The binder covers the end of a target helix, the loop that follows it, and neighbouring patches that mix exposed hydrophobic side chains with positive charges. The target is a bacterial DUF302 domain-containing protein, and the binder is an antibody Fv. All structures and binding outcomes here come from computation, not experiment.

Target: MKQTLLQQKYPVFHLEIAKEETSCATVDDIIARLQARIDAEPNVAEIAVFDHYAHTSSFGGDIHPEILAAKNLVFCFGYKLPDPVMLSVRPRSIGVADLGTRFVISFLEAPMEIATTAMEGWCKEIADKVVAA

Starting design: VH: EVQLVESGGGLVQPGGSLRLSCATSGYDISKYHIHWMRQAPGKGLEWVAGIAVKTDITSHNQRFMDRFTISVDKSTSTAYMQMNSLRAEDTAVYYCARQAKAGGGSGGSTIDVWGQGTLVTVSS VL: DIQMTQSPSSLSASVGDRVTITCRASQDIDGALNWYQQKPGKAPKLLIYYADDLQSGVPSRFSGSGSGTDYTLTISSLQPEDFATYYCQQNIIALTTFGQGTKVEIK

In silico complex, binder last:
Amino acid sequence: MKQTLLQQKYPVFHLEIAKEETSCATVDDIIARLQARIDAEPNVAEIAVFDHYAHTSSFGGDIHPEILAAKNLVFCFGYKLPDPVMLSVRPRSIGVADLGTRFVISFLEAPMEIATTAMEGWCKEIADKVVAA
Amino acid sequence: EVQLVESGGGLVQPGGSLRLSCATSGYDISKYHIHWMRQAPGKGLEWVAGIAVKTDITSHNQRFMDRFTISVDKSTSTAYMQMNSLRAEDTAVYYCARQAKAGGGSGGSTIDVWGQGTLVTVSS
Amino acid sequence: DIQMTQSPSSLSASVGDRVTITCRASQDIDGALNWYQQKPGKAPKLLIYYADDLQSGVPSRFSGSGSGTDYTLTISSLQPEDFATYYCQQNIIALTTFGQGTKVEIK
Repeated sequence: MKQTLLQQKYPVFHLEIAKEETSCATVDDIIARLQARIDAEPNVAEIAVFDHYAHTSSFGGDIHPEILAAKNLVFCFGYKLPDPVMLSVRPRSIGVADLGTRFVISFLEAPMEIATTAMEGWCKEIADKVVAA
Repeated sequence: EVQLVESGGGLVQPGGSLRLSCATSGYDISKYHIHWMRQAPGKGLEWVAGIAVKTDITSHNQRFMDRFTISVDKSTSTAYMQMNSLRAEDTAVYYCARQAKAGGGSGGSTIDVWGQGTLVTVSS
Repeated sequence: DIQMTQSPSSLSASVGDRVTITCRASQDIDGALNWYQQKPGKAPKLLIYYADDLQSGVPSRFSGSGSGTDYTLTISSLQPEDFATYYCQQNIIALTTFGQGTKVEIK
């Protein structure tokens, strides 16, 4: 995945996937694939799916004109909550947007390196088709 | 009683293939994960692969991914591991095991029940 | 991958001794560390899960501790049936790894 600095400060992982590069047709298809990966993890639990497009639309908020659908999958690594300040970095979220010809999948870097690596692996698997030249 | 029983081990020549079976009983396998581990003679435990039975999602140790594949037949409650291009270093006891939730929640999971193992020997 | 390093690789002890085995992860695993006991010719048996939780049916002389990258298994008073090989395992994610093992032998 491409790594960039959001607002020149916050590391973000993001991936653009052309629709011909994936068997997924919709944001919900991608969310379902990520949900299945979370279910396969021994110490990761799904919390919620947040429809950000519907949320922003509900009060007439402006949405970038290329965005046709947008959802956040909310989930958490770990079994225990050892420190109250951990709430600032837990739960985690993966954002999924449909831009018509492509999807954009993104998340903030997690403090735990293995969590970032796992999320990156799940996202890369969405590009499951080999595109001929 | 929850049981997992491995079979299909034996003597095979280098470059050969073997399919291991893991017969499960005493629980609903669709609600659990199954893992394969191995232990070479006199050596420690090594994780080979795992499968989330409900979704058929697999996880593989990168050291074996191109030679070993795993599957589950839900109708017979049996997991399989197909081993190809076997090498002398693959000589080991192979275990299957169930992953279940630890404690009483939707939180962490552990490998709680192991089979007795089946020996694979790769030798000329 | 997360490497798990156990120390020591073997030890000799007498019945009644306090035994301590350590396990170090190559990166933070947030307490997702399990301990197993294995006797010769037998499959491993789960003792401790998630660093410090005792598996059902395991004697209270076994305990676990640690956080981050450093974890410990303690046997408060070694019994004859505790002579075995002990393994740690991380499972913070599905790609799980085991330590190389610690053999506990009679002195």

Numbering runs sequentially along each chain, not by an antibody scheme. Initially, the heavy chain covers target Ala36, Arg37, Ala40 and Pro42, while the light chain reaches Glu41, Asn43, Gly78 to Lys80, Arg90, Met112 and Ile114. Each variant is built on the reference, the best design so far, and compared with it.

## Variant 1

Heavy-chain glycine 108 to proline, light-chain glycine 31 to isoleucine and light-chain threonine 96 to valine are together predicted to be neutral. Light-chain Ile31 reaches target Lys80, which glycine did not, but the other two new residues make no lasting contact. Heavy-chain Ser109 also leaves target Pro42, so gains and losses may cancel. The starting design remains the reference.

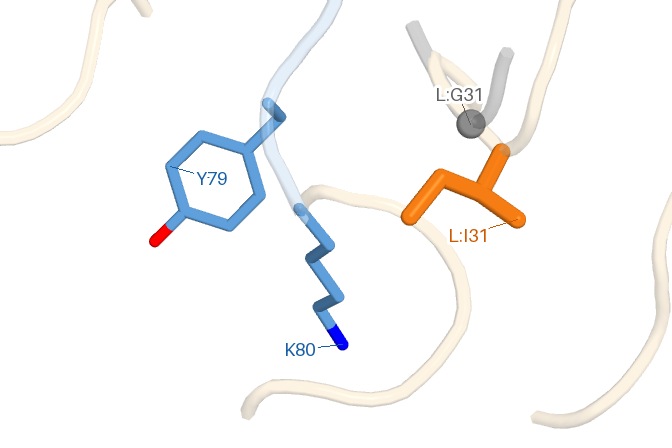
Light-chain glycine 31 to isoleucine near target Tyr79 and Lys80, with the old side chain gray, the new one orange and target residues blue. Here and below, any dashes link polar atoms that lie close in one sampled model; the discussion ignores those that don't recur across predictions.

## Variant 2

With heavy-chain isoleucine 57 to threonine, light-chain glutamine 27 to arginine and light-chain isoleucine 93 to methionine, the model finds binding about as likely as before. Heavy-chain Thr57 swaps nonpolar contact with target Ala36 for a backbone hydrogen bond. Light-chain Arg27 trades target Ile114 for a salt bridge to Glu113, and light-chain Met93 extends beyond target Ile114 to Glu41 and Phe77. These exchanges bring no net gain and are not kept.

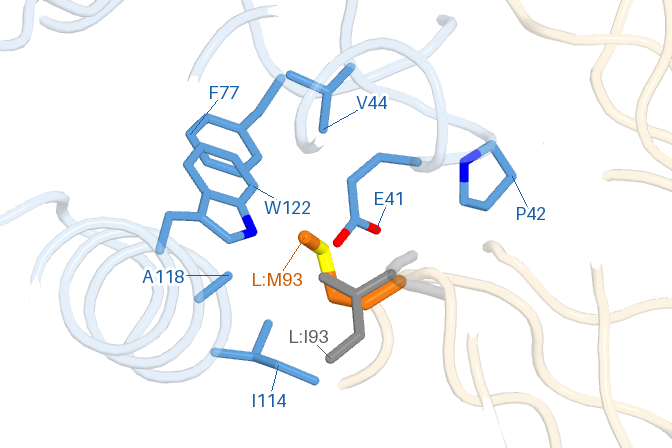
Light-chain isoleucine 93 to methionine, with target Glu41, Phe77 and Ile114.

## Variant 3

Heavy-chain serine 109 to tryptophan, light-chain tyrosine 50 to asparagine and light-chain aspartate 52 to tryptophan are predicted to be strongly deleterious. In the reference, heavy-chain Ser109 touches target Pro42, light-chain Tyr50 lies along target Gly78 to Lys80, and light-chain Asp52 forms a salt bridge with that lysine. The variant cannot be placed reliably on the target, so its contacts offer no explanation. It is dropped.

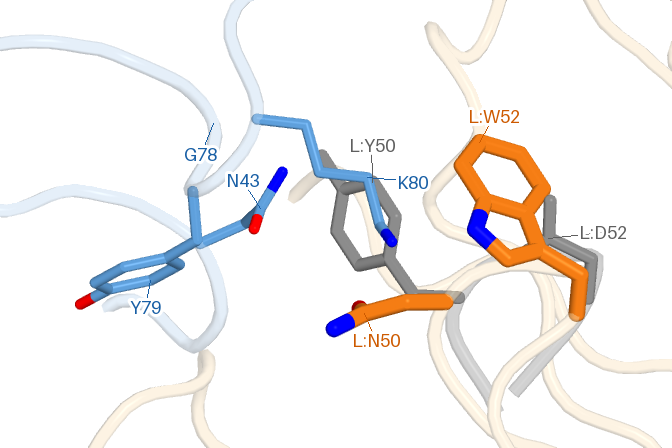
Light-chain tyrosine 50 to asparagine and aspartate 52 to tryptophan, with target Asn43 and Gly78 to Lys80.

## Variant 4

Combining heavy-chain histidine 33 to phenylalanine, heavy-chain glycine 108 to proline and light-chain glycine 31 to phenylalanine makes binding more likely, by the model. Heavy-chain Phe33 covers target Ala40, Glu41 and Pro42, where histidine reached only Ala40. Light-chain Phe31 adds contact with target Lys80 and Pro82, and heavy-chain Lys101 gains hydrogen bonds to the target backbone. Heavy-chain Pro108, like glycine, only grazes target Tyr79. Better nonpolar coverage is a plausible reason, though no mutation is isolated. This becomes the reference.

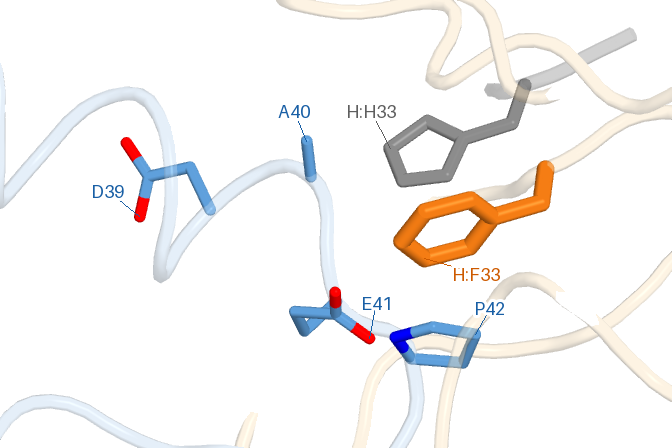
Heavy-chain histidine 33 to phenylalanine, with target Asp39 to Pro42.

## Variant 5

Heavy-chain alanine 52 to leucine, heavy-chain proline 108 to glycine and light-chain tyrosine 50 to asparagine are deleterious in the prediction. Heavy-chain Leu52 meets target Asp39 instead of Ala40, while the restored glycine changes little. Light-chain Asn50 keeps only target Tyr79, losing Gly78, Lys80 and the tyrosine's backbone hydrogen bonds. It is probably too short to span this loop. The reference stands.

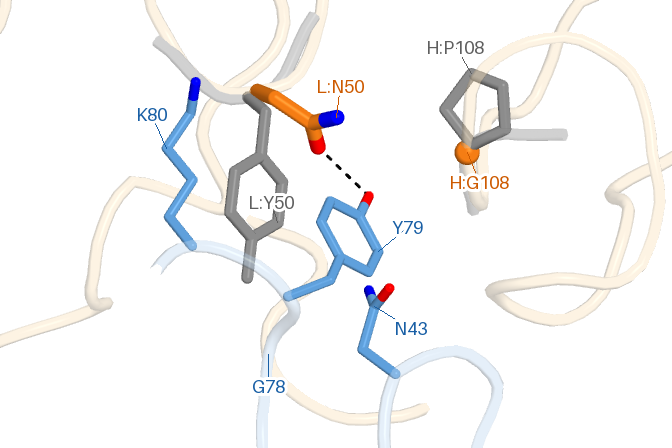
Light-chain tyrosine 50 to asparagine and heavy-chain proline 108 to glycine, with target Asn43 and Gly78 to Lys80.

## Variant 6

For heavy-chain phenylalanine 33 to leucine with light-chain isoleucine 93 to valine, the predicted effect is neutral. Heavy-chain Leu33 retains only target Ala40, but light-chain Val93 adds target Phe77 to Ile114. New backbone hydrogen bonds from heavy-chain Thr58 and Ser109 may offset the lost ring. Neither mutation is kept.

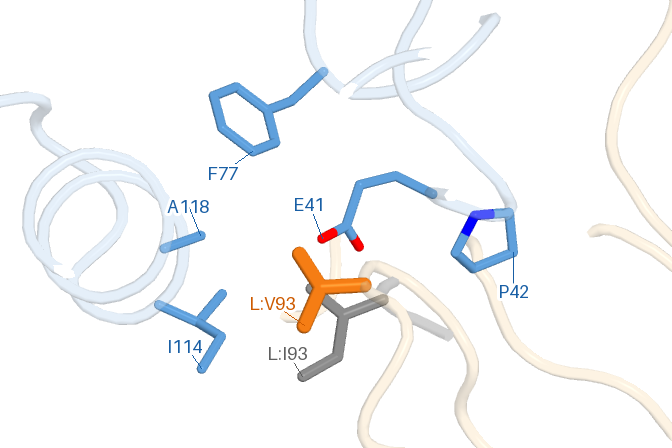
Light-chain isoleucine 93 to valine, with target Glu41, Phe77 and Ile114.

## Variant 7

Three light-chain mutations, aspartate 28 to serine, isoleucine 92 to threonine and isoleucine 93 to proline, make the design less likely to bind, by the model. Light-chain Ser28 and Thr92 largely give up target Met112, and light-chain Pro93 shifts from target Ile114 to Phe77. Less cover on this hydrophobic patch likely explains the decline, and the variant is discarded.

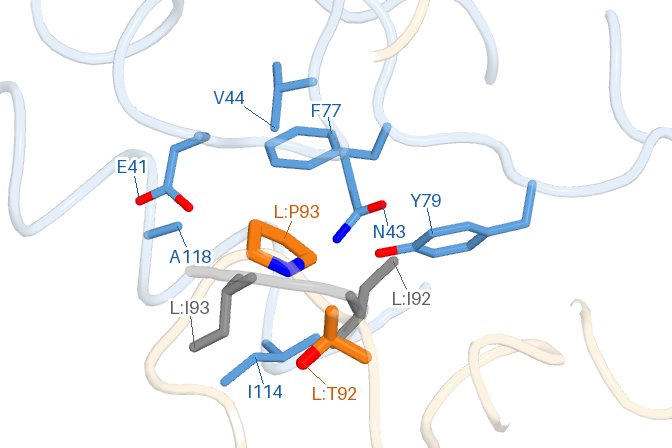
Light-chain isoleucine 93 to proline and isoleucine 92 to threonine, with target Phe77 and Ile114 among the residues drawn.

## Variant 8

Heavy-chain phenylalanine 33 to methionine, heavy-chain alanine 100 to valine and light-chain tyrosine 50 to arginine leave the design far less likely to bind, by the model. Heavy-chain Met33 reaches only target Ala40, and heavy-chain Val100 loses a faint contact with target Pro42. Light-chain Arg50 holds only target Tyr79 and brings positive charge near Lys80, which may be unfavorable. The reference is unchanged.

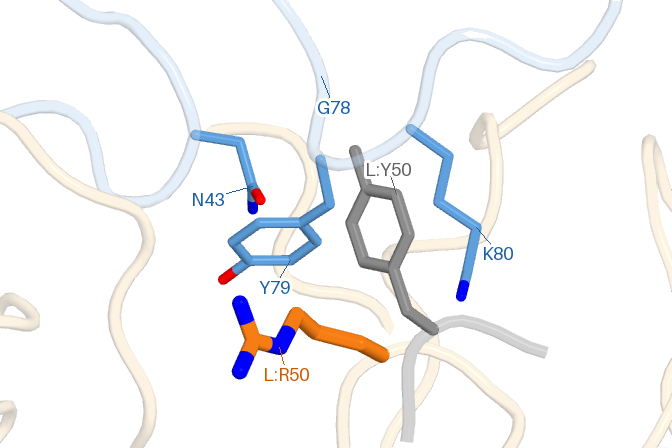
Light-chain tyrosine 50 to arginine, with target Asn43 and Gly78 to Lys80.

## Variant 9

The heavy-chain pair phenylalanine 33 to lysine and alanine 102 to phenylalanine is predicted to be deleterious. Heavy-chain Lys33 scarcely reaches target Ala40. Heavy-chain Phe102 spreads over target Pro42 to Ala45, Gly78 and Tyr79, but loses alanine's backbone hydrogen bond to Pro42. Heavy-chain Lys101 loses backbone bonds too. The wider contact apparently cannot repay these losses, and the pair is dropped.

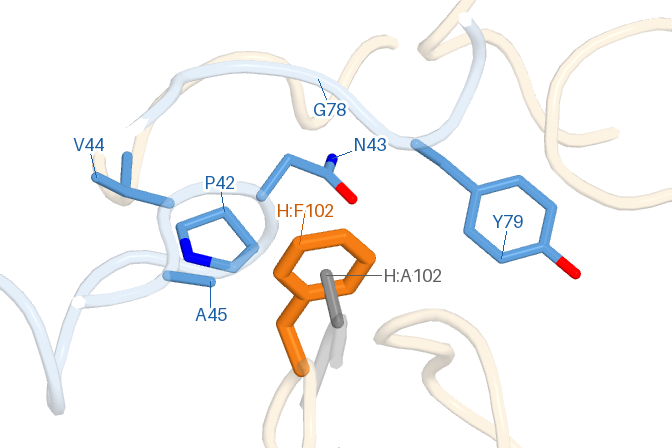
Heavy-chain alanine 102 to phenylalanine, with target Pro42 to Ala45, Gly78 and Tyr79.

## Variant 10

The heavy-chain pair alanine 102 to isoleucine and serine 109 to glycine is predicted to be beneficial. Heavy-chain Ile102 preserves the backbone hydrogen bond to target Pro42 and the contact with Asn43, while adding nonpolar contact with Pro42 and Tyr79. Heavy-chain Gly109 bonds through its backbone to target Asn43, replacing serine's bond to Pro42. Isoleucine seems to fill space without upsetting the backbone pairing, though either mutation could be responsible. Both enter the reference.

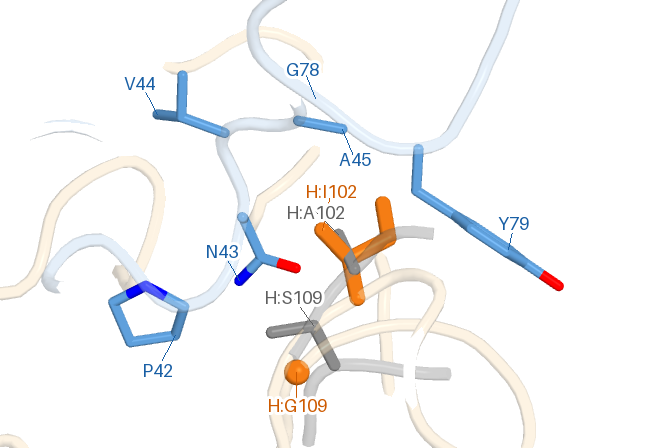
Heavy-chain alanine 102 to isoleucine and serine 109 to glycine, with target Pro42, Asn43 and Tyr79.

## Variant 11

Heavy-chain alanine 100 to leucine, light-chain tyrosine 50 to arginine and light-chain isoleucine 92 to methionine prove strongly deleterious in the model. Heavy-chain Leu100 stays marginal, and light-chain Met92 keeps its contacts while adding target Asn43 and Phe77. Light-chain Arg50 again retains only target Tyr79. Its presence in another sharp decline makes it the main suspect. Nothing is carried forward.

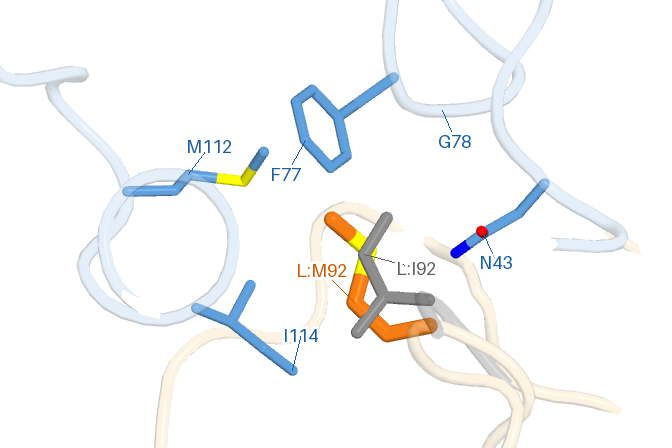
Light-chain isoleucine 92 to methionine, with target Asn43, Phe77, Met112 and Ile114.

## Variant 12

Heavy-chain phenylalanine 33 to tryptophan, heavy-chain glycine 109 to alanine and light-chain aspartate 52 to glycine lower the predicted likelihood of binding. Heavy-chain Trp33 gains a hydrogen bond to the target Ala40 backbone but loses Glu41. Heavy-chain Ala109 exchanges the bond to target Asn43 for contact with Pro42. Target Lys80 loses both its salt bridge to light-chain Asp52 and its contact with the light-chain Tyr50 ring, which may contribute. The reference stays.

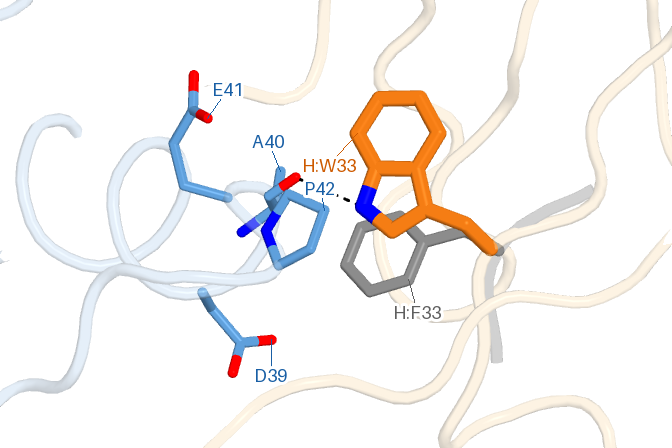
Heavy-chain phenylalanine 33 to tryptophan, with target Asp39 to Pro42.

## Variant 13

With heavy-chain threonine 55 to valine, light-chain phenylalanine 31 to methionine and light-chain glutamine 55 to glutamate, the design is more likely to bind, by the model. Threonine only brushed target Ala40, whereas heavy-chain Val55 rests against target Ala36, Asp39 and Ala40. Light-chain Met31 keeps target Lys80 and Pro82, and light-chain Glu55 stays off the interface. Replacing a hydroxyl with a methyl plausibly suits the helix's alanines, although valine is not tested alone. This is the new reference.

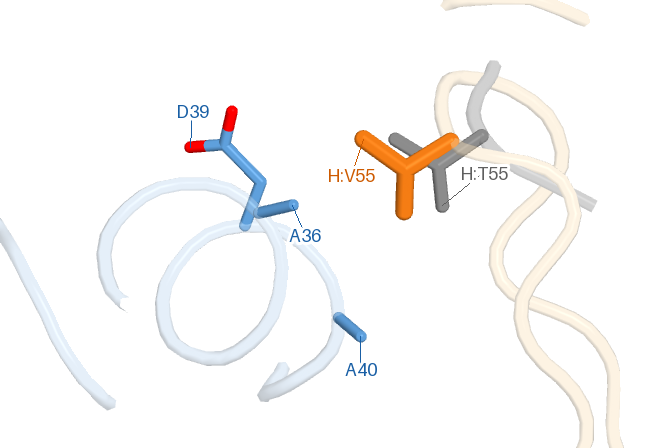
Heavy-chain threonine 55 to valine, with target Ala36, Asp39 and Ala40.

## Variant 14

Heavy-chain phenylalanine 33 to isoleucine plus light-chain tyrosine 50 to leucine is predicted to be deleterious. Heavy-chain Ile33 touches only target Pro42. Light-chain Leu50 keeps target Tyr79 and Lys80 but loses Gly78 and the hydrogen bond to the Tyr79 backbone. Heavy-chain Lys54 also loses its salt bridge to target Asp39. Both branched side chains cover less than the rings did, a likely reason for the decline. Neither is kept.

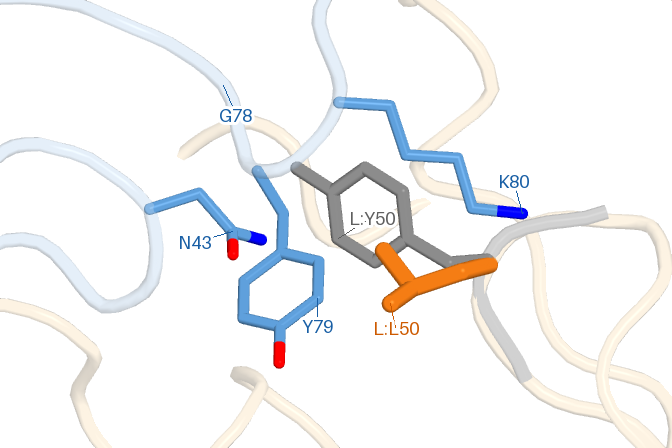
Light-chain tyrosine 50 to leucine, with target Asn43 and Gly78 to Lys80.

## What the target wants

Variant 13 is the best overall, predicted to be far more likely to bind than the start, with a confidently modelled interface. It carries heavy-chain Phe33, Val55, Ile102, Pro108 and Gly109, and light-chain Met31 and Glu55.

Final design: VH: EVQLVESGGGLVQPGGSLRLSCATSGYDISKYFIHWMRQAPGKGLEWVAGIAVKVDITSHNQRFMDRFTISVDKSTSTAYMQMNSLRAEDTAVYYCARQAKIGGGSGPGTIDVWGQGTLVTVSS VL: DIQMTQSPSSLSASVGDRVTITCRASQDIDMALNWYQQKPGKAPKLLIYYADDLESGVPSRFSGSGSGTDYTLTISSLQPEDFATYYCQQNIIALTTFGQGTKVEIK

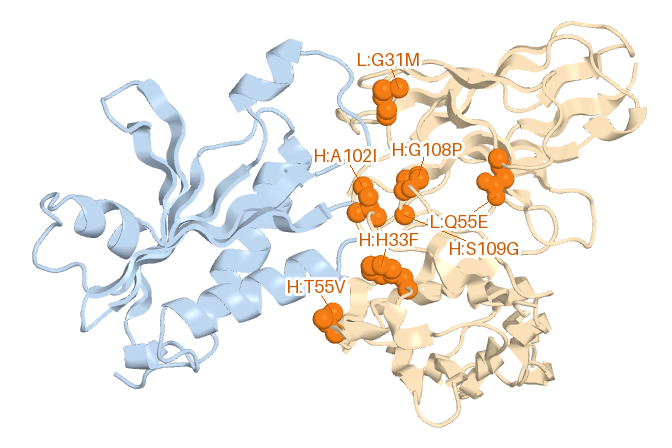
The final complex, target pale blue and binder pale orange, with side chains that differ from the start as orange spheres.

Along target Ala36 to Asn43, the predictions favor nonpolar cover combined with backbone hydrogen bonds. That means heavy-chain Val55 on the helix, heavy-chain Phe33 over the turn, and heavy-chain Lys101, Ile102 and Gly109 bonding to the loop. Leucine at heavy-chain 33 is tolerated in one combination, while its other replacements appear only in poorer variants.

Around target Lys80, they favor light-chain Tyr50, the acidic light-chain Asp52 and Asp53, and a sizeable hydrophobic residue at light-chain 31. Every variant replacing light-chain Tyr50 fares worse, although it is never mutated alone. Target Met112 and Ile114 appear to suit hydrophobic residues at light-chain 92 and 93, with isoleucine, methionine or valine acceptable at 93.

The predictions argue against arginine at light-chain 50, removing the charge at light-chain 52, thinning the hydrophobic cover, and adding bulk at the expense of backbone hydrogen bonds.